Designing a minibinder for a DUF433 domain-containing protein

The target is a DUF433 domain-containing protein from Ignavibacteria bacterium.

Target sequence: MSKVINIDPEIMSGAPVFAGSRVTIKTFFDYLEQGHSIEDFLEGFPSVSREQVLNLLDLARQTLTCKEKLSMIYEDIVR

Starting binder: NLSKEQRENAEEYLEKILETLRNGSERQKAHVLEDFASAAIVVAKYFDGEGAEEKKKIFDKAAEKFPQLAEKVERVHKAIDERQ

All structures and binding outcomes here come from a computational model judging predicted interfaces, and none is measured.

1. Q: The starting binder is the incumbent, the best design so far. Its Ile58 rests on target Leu70 and Tyr74, Lys72 forms a salt bridge with target Glu33, and Arg27 has no steady partner. If it acquires R27E+I58L+K72F, which way does binding move?

A: Upward, the model predicts, and this design becomes the incumbent. Leu58 adds target Ile73 and Ile77, while Phe72 loses the bridge and only grazes target Lys26. Wider hydrophobic coverage may outweigh the lost charge pair, though no change is tested alone.

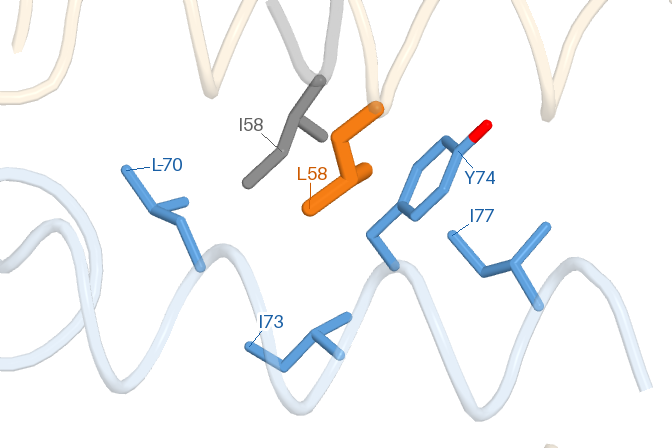
I58L, with the old side chain gray, the new one orange, and target Leu70, Ile73, Tyr74 and Ile77 blue. In every panel, a dashed line is a polar contact in that particular model; a bond that most other predictions lack is treated as absent in the text.

2. Q: Binder Arg22 pairs with target Asp76, Gly49 brushes target Thr65, and Lys65 hydrogen-bonds to the backbone of target Ile77 and Arg79. Does R22F+G49L+K65L weaken binding?

A: Yes, predicted binding falls sharply, and the incumbent stays. No reliable bound arrangement emerges, so new contacts are unknown. Removing both polar links to the target's C-terminal end may contribute.

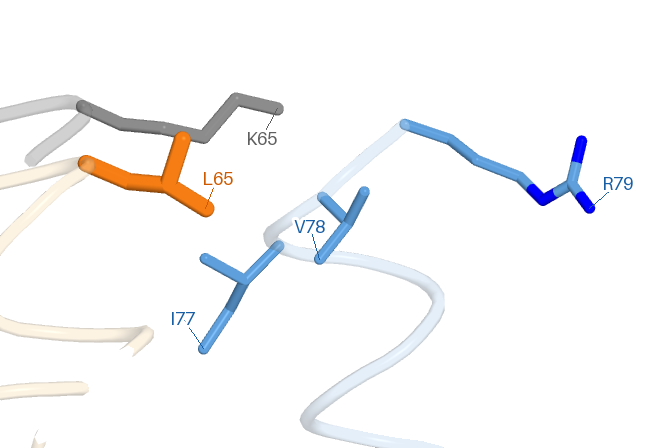
K65L beside target Ile77, Val78 and Arg79.

3. Q: Binder Leu21 touches target Asp76, Ala39 meets target Phe29, Val43 sits against target Ala60, Arg61 and Leu64, and Tyr46 bonds to the backbone of target Leu32. Would L21F+A39Y+V43I+Y46V outcompete the incumbent?

A: No, it is predicted to lose by a wide margin and is dropped. The model cannot place it with confidence. Larger side chains at binder positions 39 and 43 might crowd a closely fitted helix face.

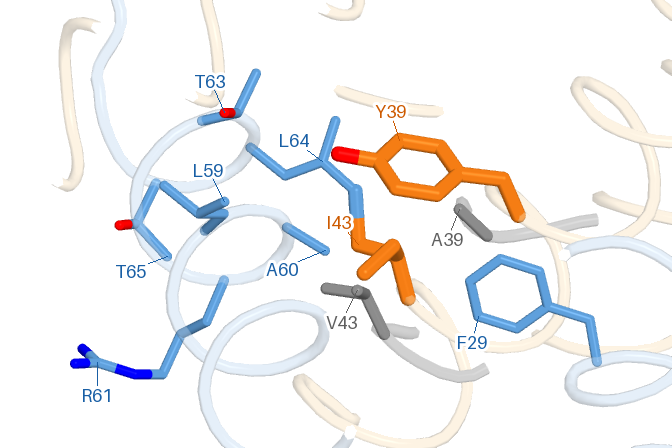
V43I and A39Y among target Phe29, Ala60, Arg61 and Leu64.

4. Q: Binder Lys16 just reaches target Ile7, and binder Ala70 makes no lasting contact. Does K16L+A70K reduce affinity?

A: No, computed affinity increases, and both changes join the incumbent. Leu16 nestles against target Ile5, Ile7 and Pro16, a nonpolar patch that probably suits leucine better than lysine. Binder Glu12 also gains contacts with target Lys3 and Val4. Lys70 finds no partner, but could help indirectly.

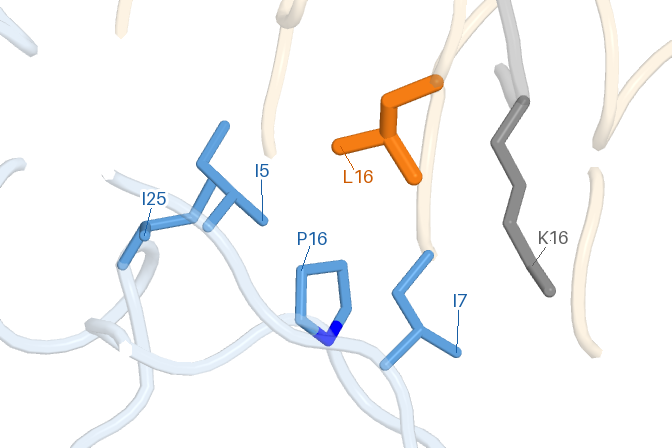
K16L with target Ile5, Ile7, Pro16 and Ile25.

5. Q: Binder Asn9 bonds to the backbone of target Met1, Leu21 lies on target Asp76 and Ile77, and Phe47 leans on target Arg61. Does N9L+L21W+F47D strengthen, weaken or preserve binding?

A: It weakens it greatly, by this estimate, so the incumbent holds. Leu9 meets target Leu59, Trp21 bonds to the backbone of target Asp76, and Asp47 pairs with target Arg61. These gains may not repay the loss of the binder's polar links to target Met1, Val4 and Lys69.

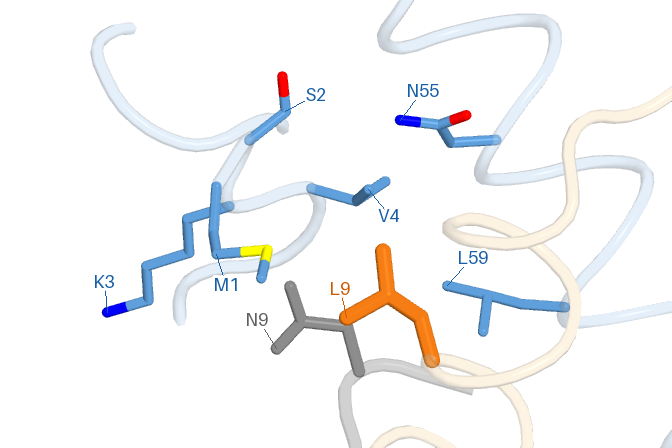
N9L near target Met1, Val4, Asn55 and Leu59.

6. Q: Binder Ile17 touches target Ile73, while Val43 spans target Ala60, Arg61 and Leu64. Suppose you might order I17L+V43A: does it bind better or worse than the incumbent?

A: Far worse in the prediction, and it is set aside. Leu17 keeps its partner, but Ala43 reaches only target Leu64, and binder Glu12 loses contacts. Alanine probably leaves the valine's space underfilled.

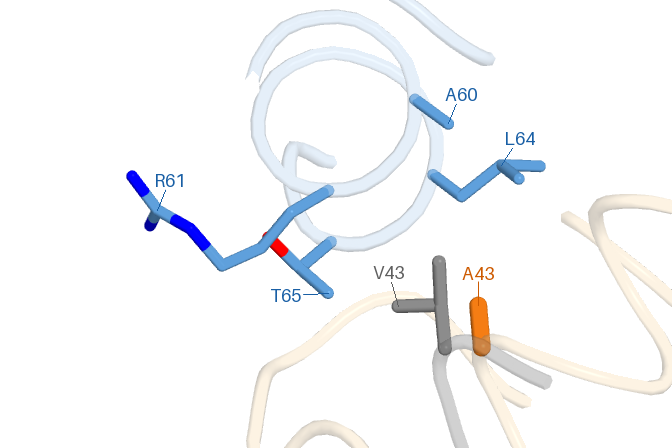
V43A against target Ala60, Arg61, Leu64 and Thr65.

7. Q: Binder Glu34 forms a salt bridge with target Lys26, and Ala62 skims target Ile77. If the incumbent takes on E34T+A62W, where does binding go?

A: Steeply downward, the model expects, and neither change is kept. Trp62 covers target Ile73, Tyr74 and Ile77, but Thr34 loses touch with the target, and binder Glu12 slips from target Lys3 and Val4. The lost bridge may matter, or the bulky ring may shift the fit.

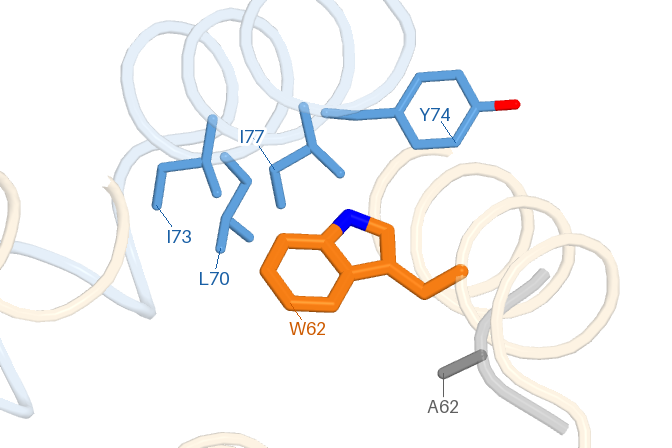
A62W facing target Leu70, Ile73, Tyr74 and Ile77.

8. Q: Binder Glu12 lies along target Lys3 to Ile5, bonding to the backbone there. Lys45 bonds to the backbone of target Glu33, and binder Phe59 has no steady partner. Does E12Q+K45R+F59Y weaken binding?

A: Yes, severely in the model, so the incumbent remains. Arg45 keeps its bond and Tyr59 stays unengaged, but Gln12 merely brushes target Lys3. Glutamate's charged carboxylate may accept backbone hydrogen bonds better than a neutral amide does.

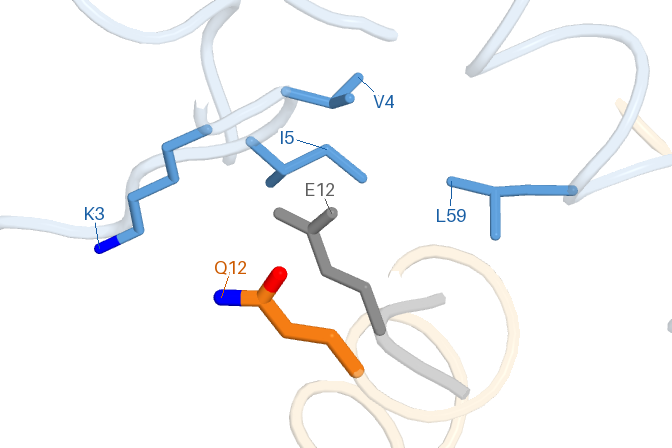
E12Q alongside target Lys3, Val4, Ile5 and Leu59.

9. Q: Binder Glu11 pairs with target Lys69, and Ala40 rests on target Leu64. Would E11D+A40S outcompete the incumbent?

A: No, it is predicted to lose and is discarded. Both new residues keep those contacts, although binder Glu34 loses its bridge to target Lys26. The contacts explain little here, but serine's hydroxyl may sit poorly against leucine.

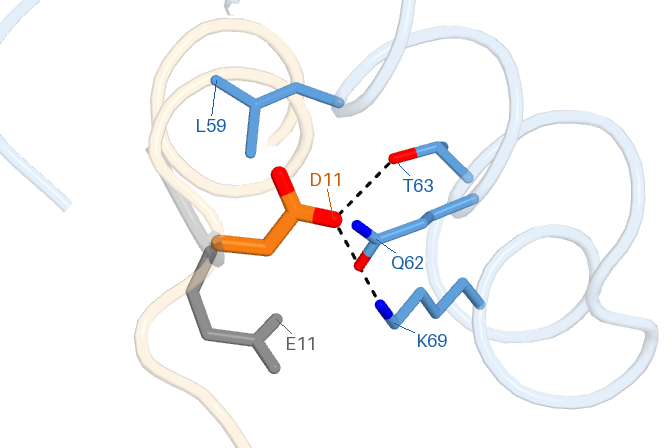
E11D near target Leu59, Gln62, Thr63 and Lys69.

10. Q: Binder Leu16 covers target Ile5, Ile7 and Pro16; Phe36 meets target Thr63, Leu64 and Ile73; and Val43 meets target Ala60, Arg61 and Leu64. What is the best estimate for L16V+F36Y+V43Y: stronger, weaker or unchanged binding?

A: Much weaker, as computed, and the incumbent stands. Tyr36 and Tyr43 add bonds to the backbone of target Thr63 and Leu57, respectively. However, Val16 loses target Pro16, and binder Phe47 leaves target Arg61. Accommodating extra bulk and hydroxyls may cost more than the bonds return.

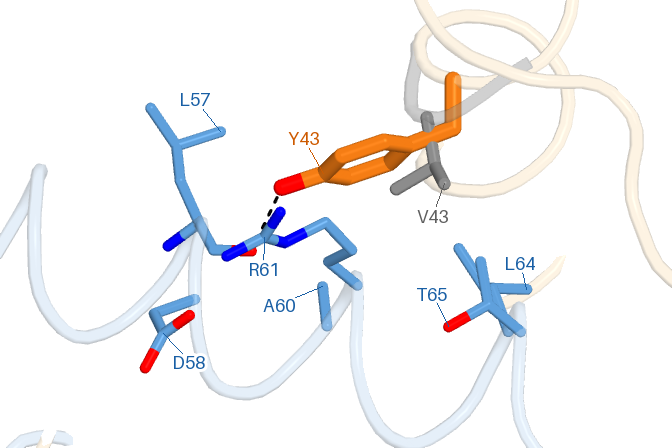
V43Y among target Leu57, Ala60, Arg61 and Leu64.

11. Q: Binder Phe36 joins target Thr63, Leu64 and Ile73, Phe72 grazes target Lys26, and binder Phe59 lacks a partner. Does F36A+F59Y+F72M reduce affinity?

A: Yes, modelled affinity drops greatly, and the changes are abandoned. Met72 settles on target Lys26, while Ala36 and Tyr59 hardly reach target Leu64. Removing the ring at position 36 probably opens a gap between two target helices.

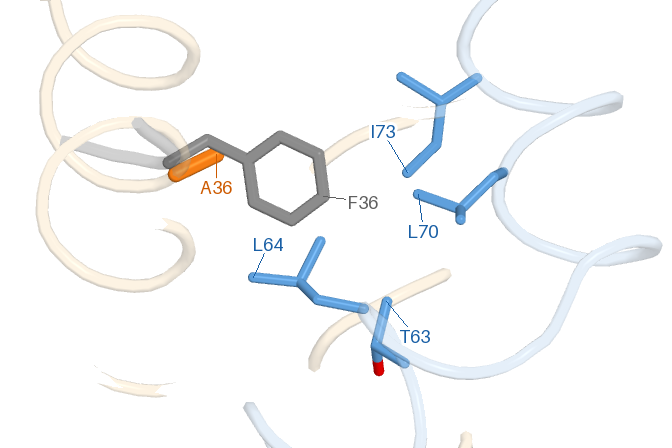
F36A with target Thr63, Leu64, Leu70 and Ile73.

12. Q: Binder Leu16 sits on target Ile5, Ile7 and Pro16, Ala40 on target Leu64, and Glu54 on target Lys67 and Leu70, while Tyr46 skims target Leu32. If you order L16Q+A40E+Y46L+E54D, should you expect better or worse binding?

A: Far worse is the prediction, so the incumbent continues. Gln16 and Asp54 make only faint contacts, Leu46 makes no steady one, and Glu40 puts a charge against target Leu64. Polar groups on these greasy patches are a plausible cause.

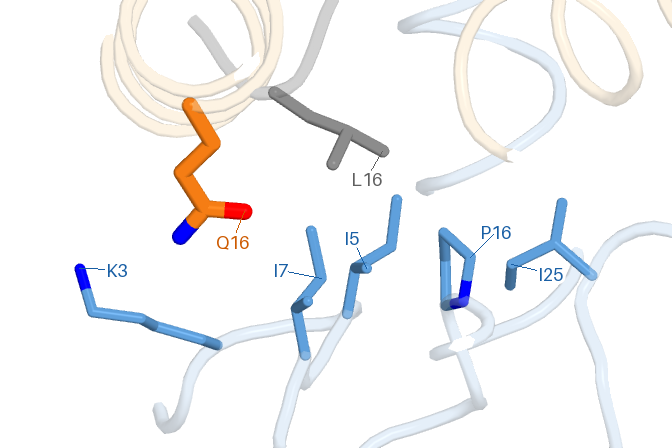
L16Q beside target Lys3, Ile5, Ile7 and Pro16.

13. Q: Binder Glu5 lightly touches target Met1, and Leu33 presses on target Ile77. Were the incumbent to acquire E5D+L33Q, which way would binding move?

A: Far downward, by prediction, and the design is rejected. Its placement is too uncertain to reveal contacts. Polar glutamine may be a poor substitute for leucine against an isoleucine.

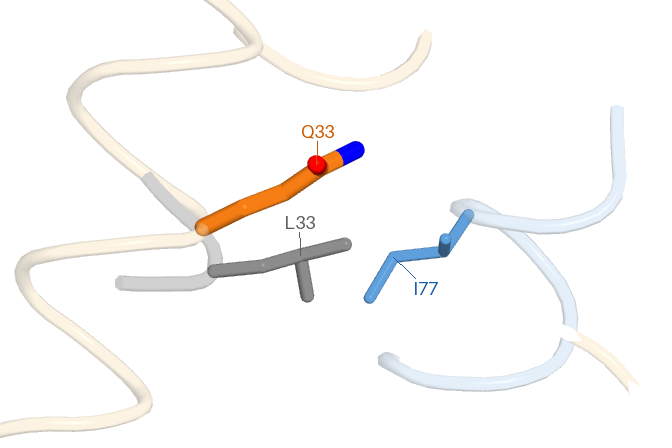
L33Q next to target Ile77.

14. Q: Binder Gly49 grazes target Thr65, and Lys65 lies against target Ile77 and bonds to its backbone. Does G49P+K65Y weaken binding?

A: Yes, computed binding is much weaker, leaving the incumbent in place. No dependable complex appears, as in design 2, which also changes both positions. Losing the lysine could explain both results, though proline may also strain the loop.

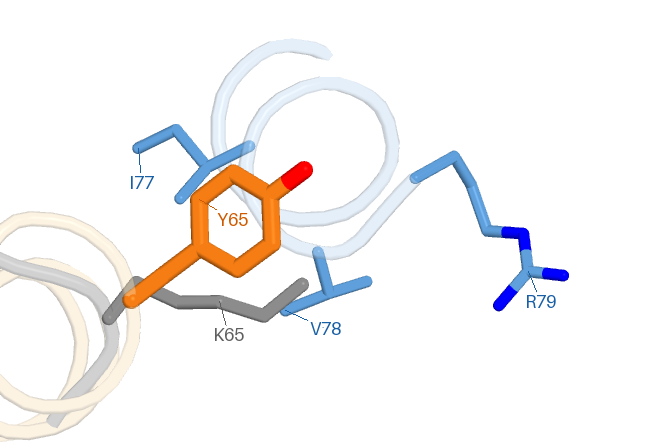
K65Y by target Ile77, Val78 and Arg79.

15. Q: Binder Ala10 brushes target Leu59 and Gln62, Glu11 pairs with target Lys69, Gly49 skims target Thr65, and Leu58 covers target Leu70, Ile73, Tyr74 and Ile77. Would A10L+E11K+G49D+L58I outcompete the incumbent?

A: No, it is expected to lose heavily and goes no further. Leu10 packs more widely, but Lys11 and Asp49 find no partners, and Ile58 loses target Ile77. Charge reversal near target Lys69 may hurt, as may the loss of binder Glu12's bonds to the target backbone.

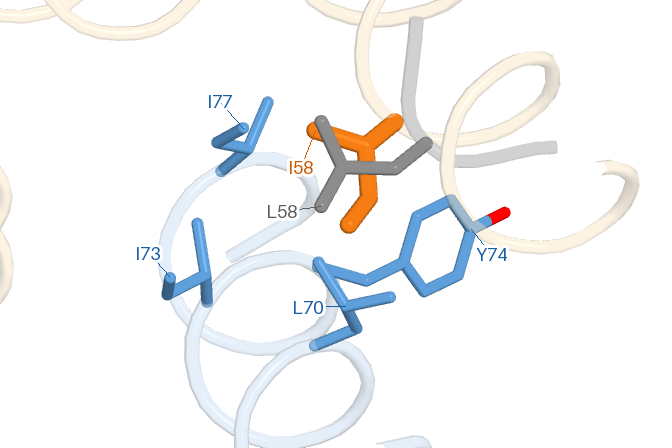
L58I against target Leu70, Ile73, Tyr74 and Ile77.

16. Q: Binder Ile41 touches target Glu33, and Glu54 touches target Lys67 and Leu70. Does I41V+E54R reduce affinity?

A: Yes, predicted affinity decreases, and the incumbent is retained. Val41 keeps its partner, while Arg54 holds only target Lys67. Bringing two positive charges together probably contributes.

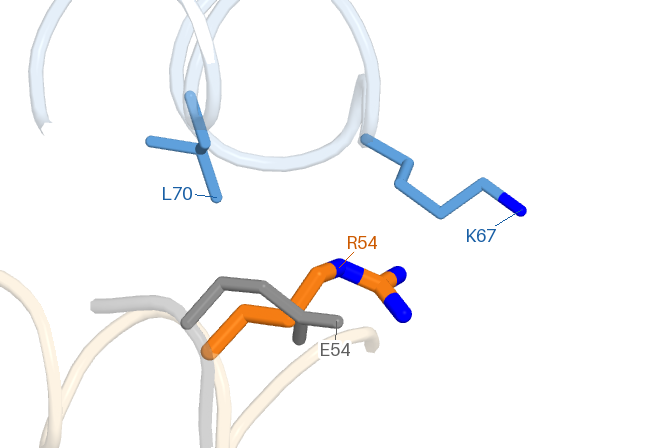
E54R with target Lys67 and Leu70.

17. Q: Binder Leu14 fits against target Lys69, Met72 and Ile73, and Lys61 runs along target Tyr74, Ile77 and Val78. Is L14V+K61E likely to strengthen, weaken or preserve binding?

A: It weakens it sharply, by this estimate, and is not adopted. The model finds no convincing placement. Both replacements are shorter and may fail to reach this largely nonpolar surface.

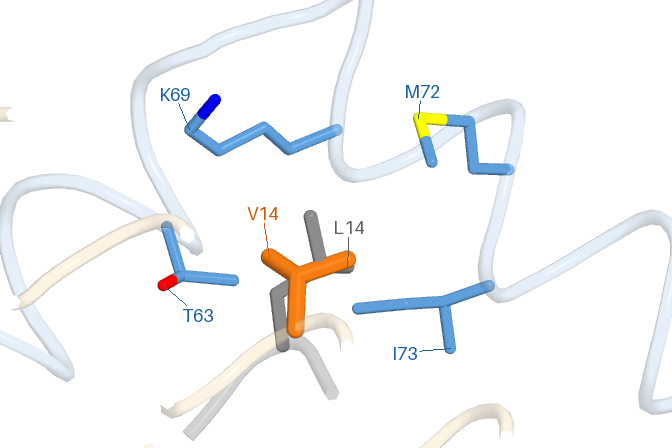
L14V near target Thr63, Lys69, Met72 and Ile73.

18. Q: Binder Asp35 rests on target Lys26. Tyr46 only grazes target Leu32, as Gly49 does target Thr65 and Gly51 does target Lys67 and Leu70. For someone ordering D35S+Y46R+G49V+G51F, is binding better or worse than the incumbent's?

A: Better, the model predicts, and this design becomes the incumbent. Ser35 meets target Ile25, Arg46 bonds to the backbone of target Leu32 and His36, and Phe51 lies across target Thr65, Cys66 and Lys67. Val49 has no steady contact, while binder His31 gains target Ser13 and Ala15. Firming up faint contacts probably helps, though the credit cannot be divided.

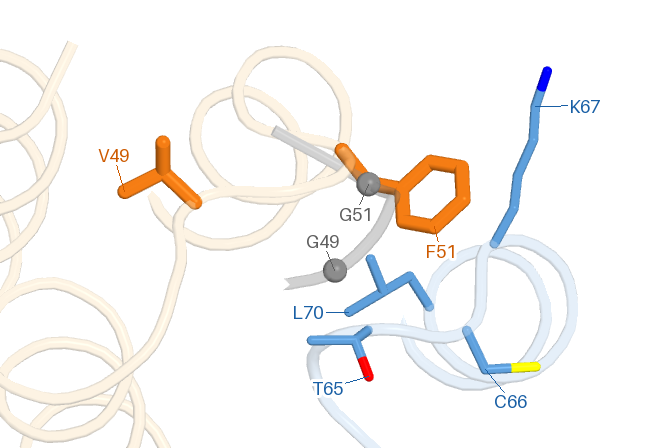
G51F and G49V beside target Thr65, Cys66, Lys67 and Leu70.

Design 18 is the best overall, combining K16L+R27E+D35S+Y46R+G49V+G51F+I58L+A70K+K72F. It is predicted to bind far better than the start, with a confidently modelled interface.

Final binder: NLSKEQRENAEEYLELILETLRNGSEEQKAHVLESFASAAIVVAKRFDVEFAEEKKKLFDKAAEKFPQLKEFVERVHKAIDERQ

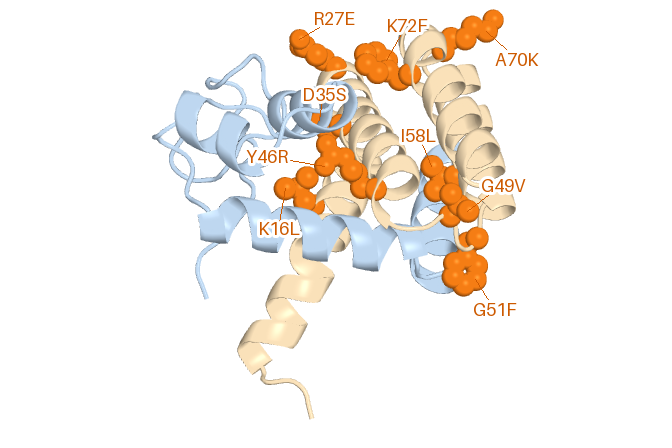
The final complex, with the target pale blue, the binder pale orange, and side chains that differ from the start as orange spheres.

What does this target want? Every design combines changes, so single-position preferences are inferences. The predictions favor a closely fitted hydrophobic face: binder Leu16 on target Ile5 and Ile7, binder Phe36, Ala40 and Val43 around target Leu64, and binder Leu14, Leu33 and Leu58 along the helix bearing target Ile73 and Ile77. An aromatic ring at binder position 51 appears to extend that face.

Around it, they favor acidic binder residues at 12, for the backbone of target Val4 and Ile5, and at 11 and 54, near target lysines. Long basic side chains seem to suit binder position 22, opposite target Asp76, position 61, along target Tyr74, and positions 46 and 65, where they reach the target backbone.

The predictions discourage shrinking the binder's central hydrophobic residues, adding bulk at 39 or 43, putting polar groups at 16, 33 or 40, and reversing charges at 11 or 54. They also warn against gaining a local contact while loosening binder Glu12's hold on the target backbone.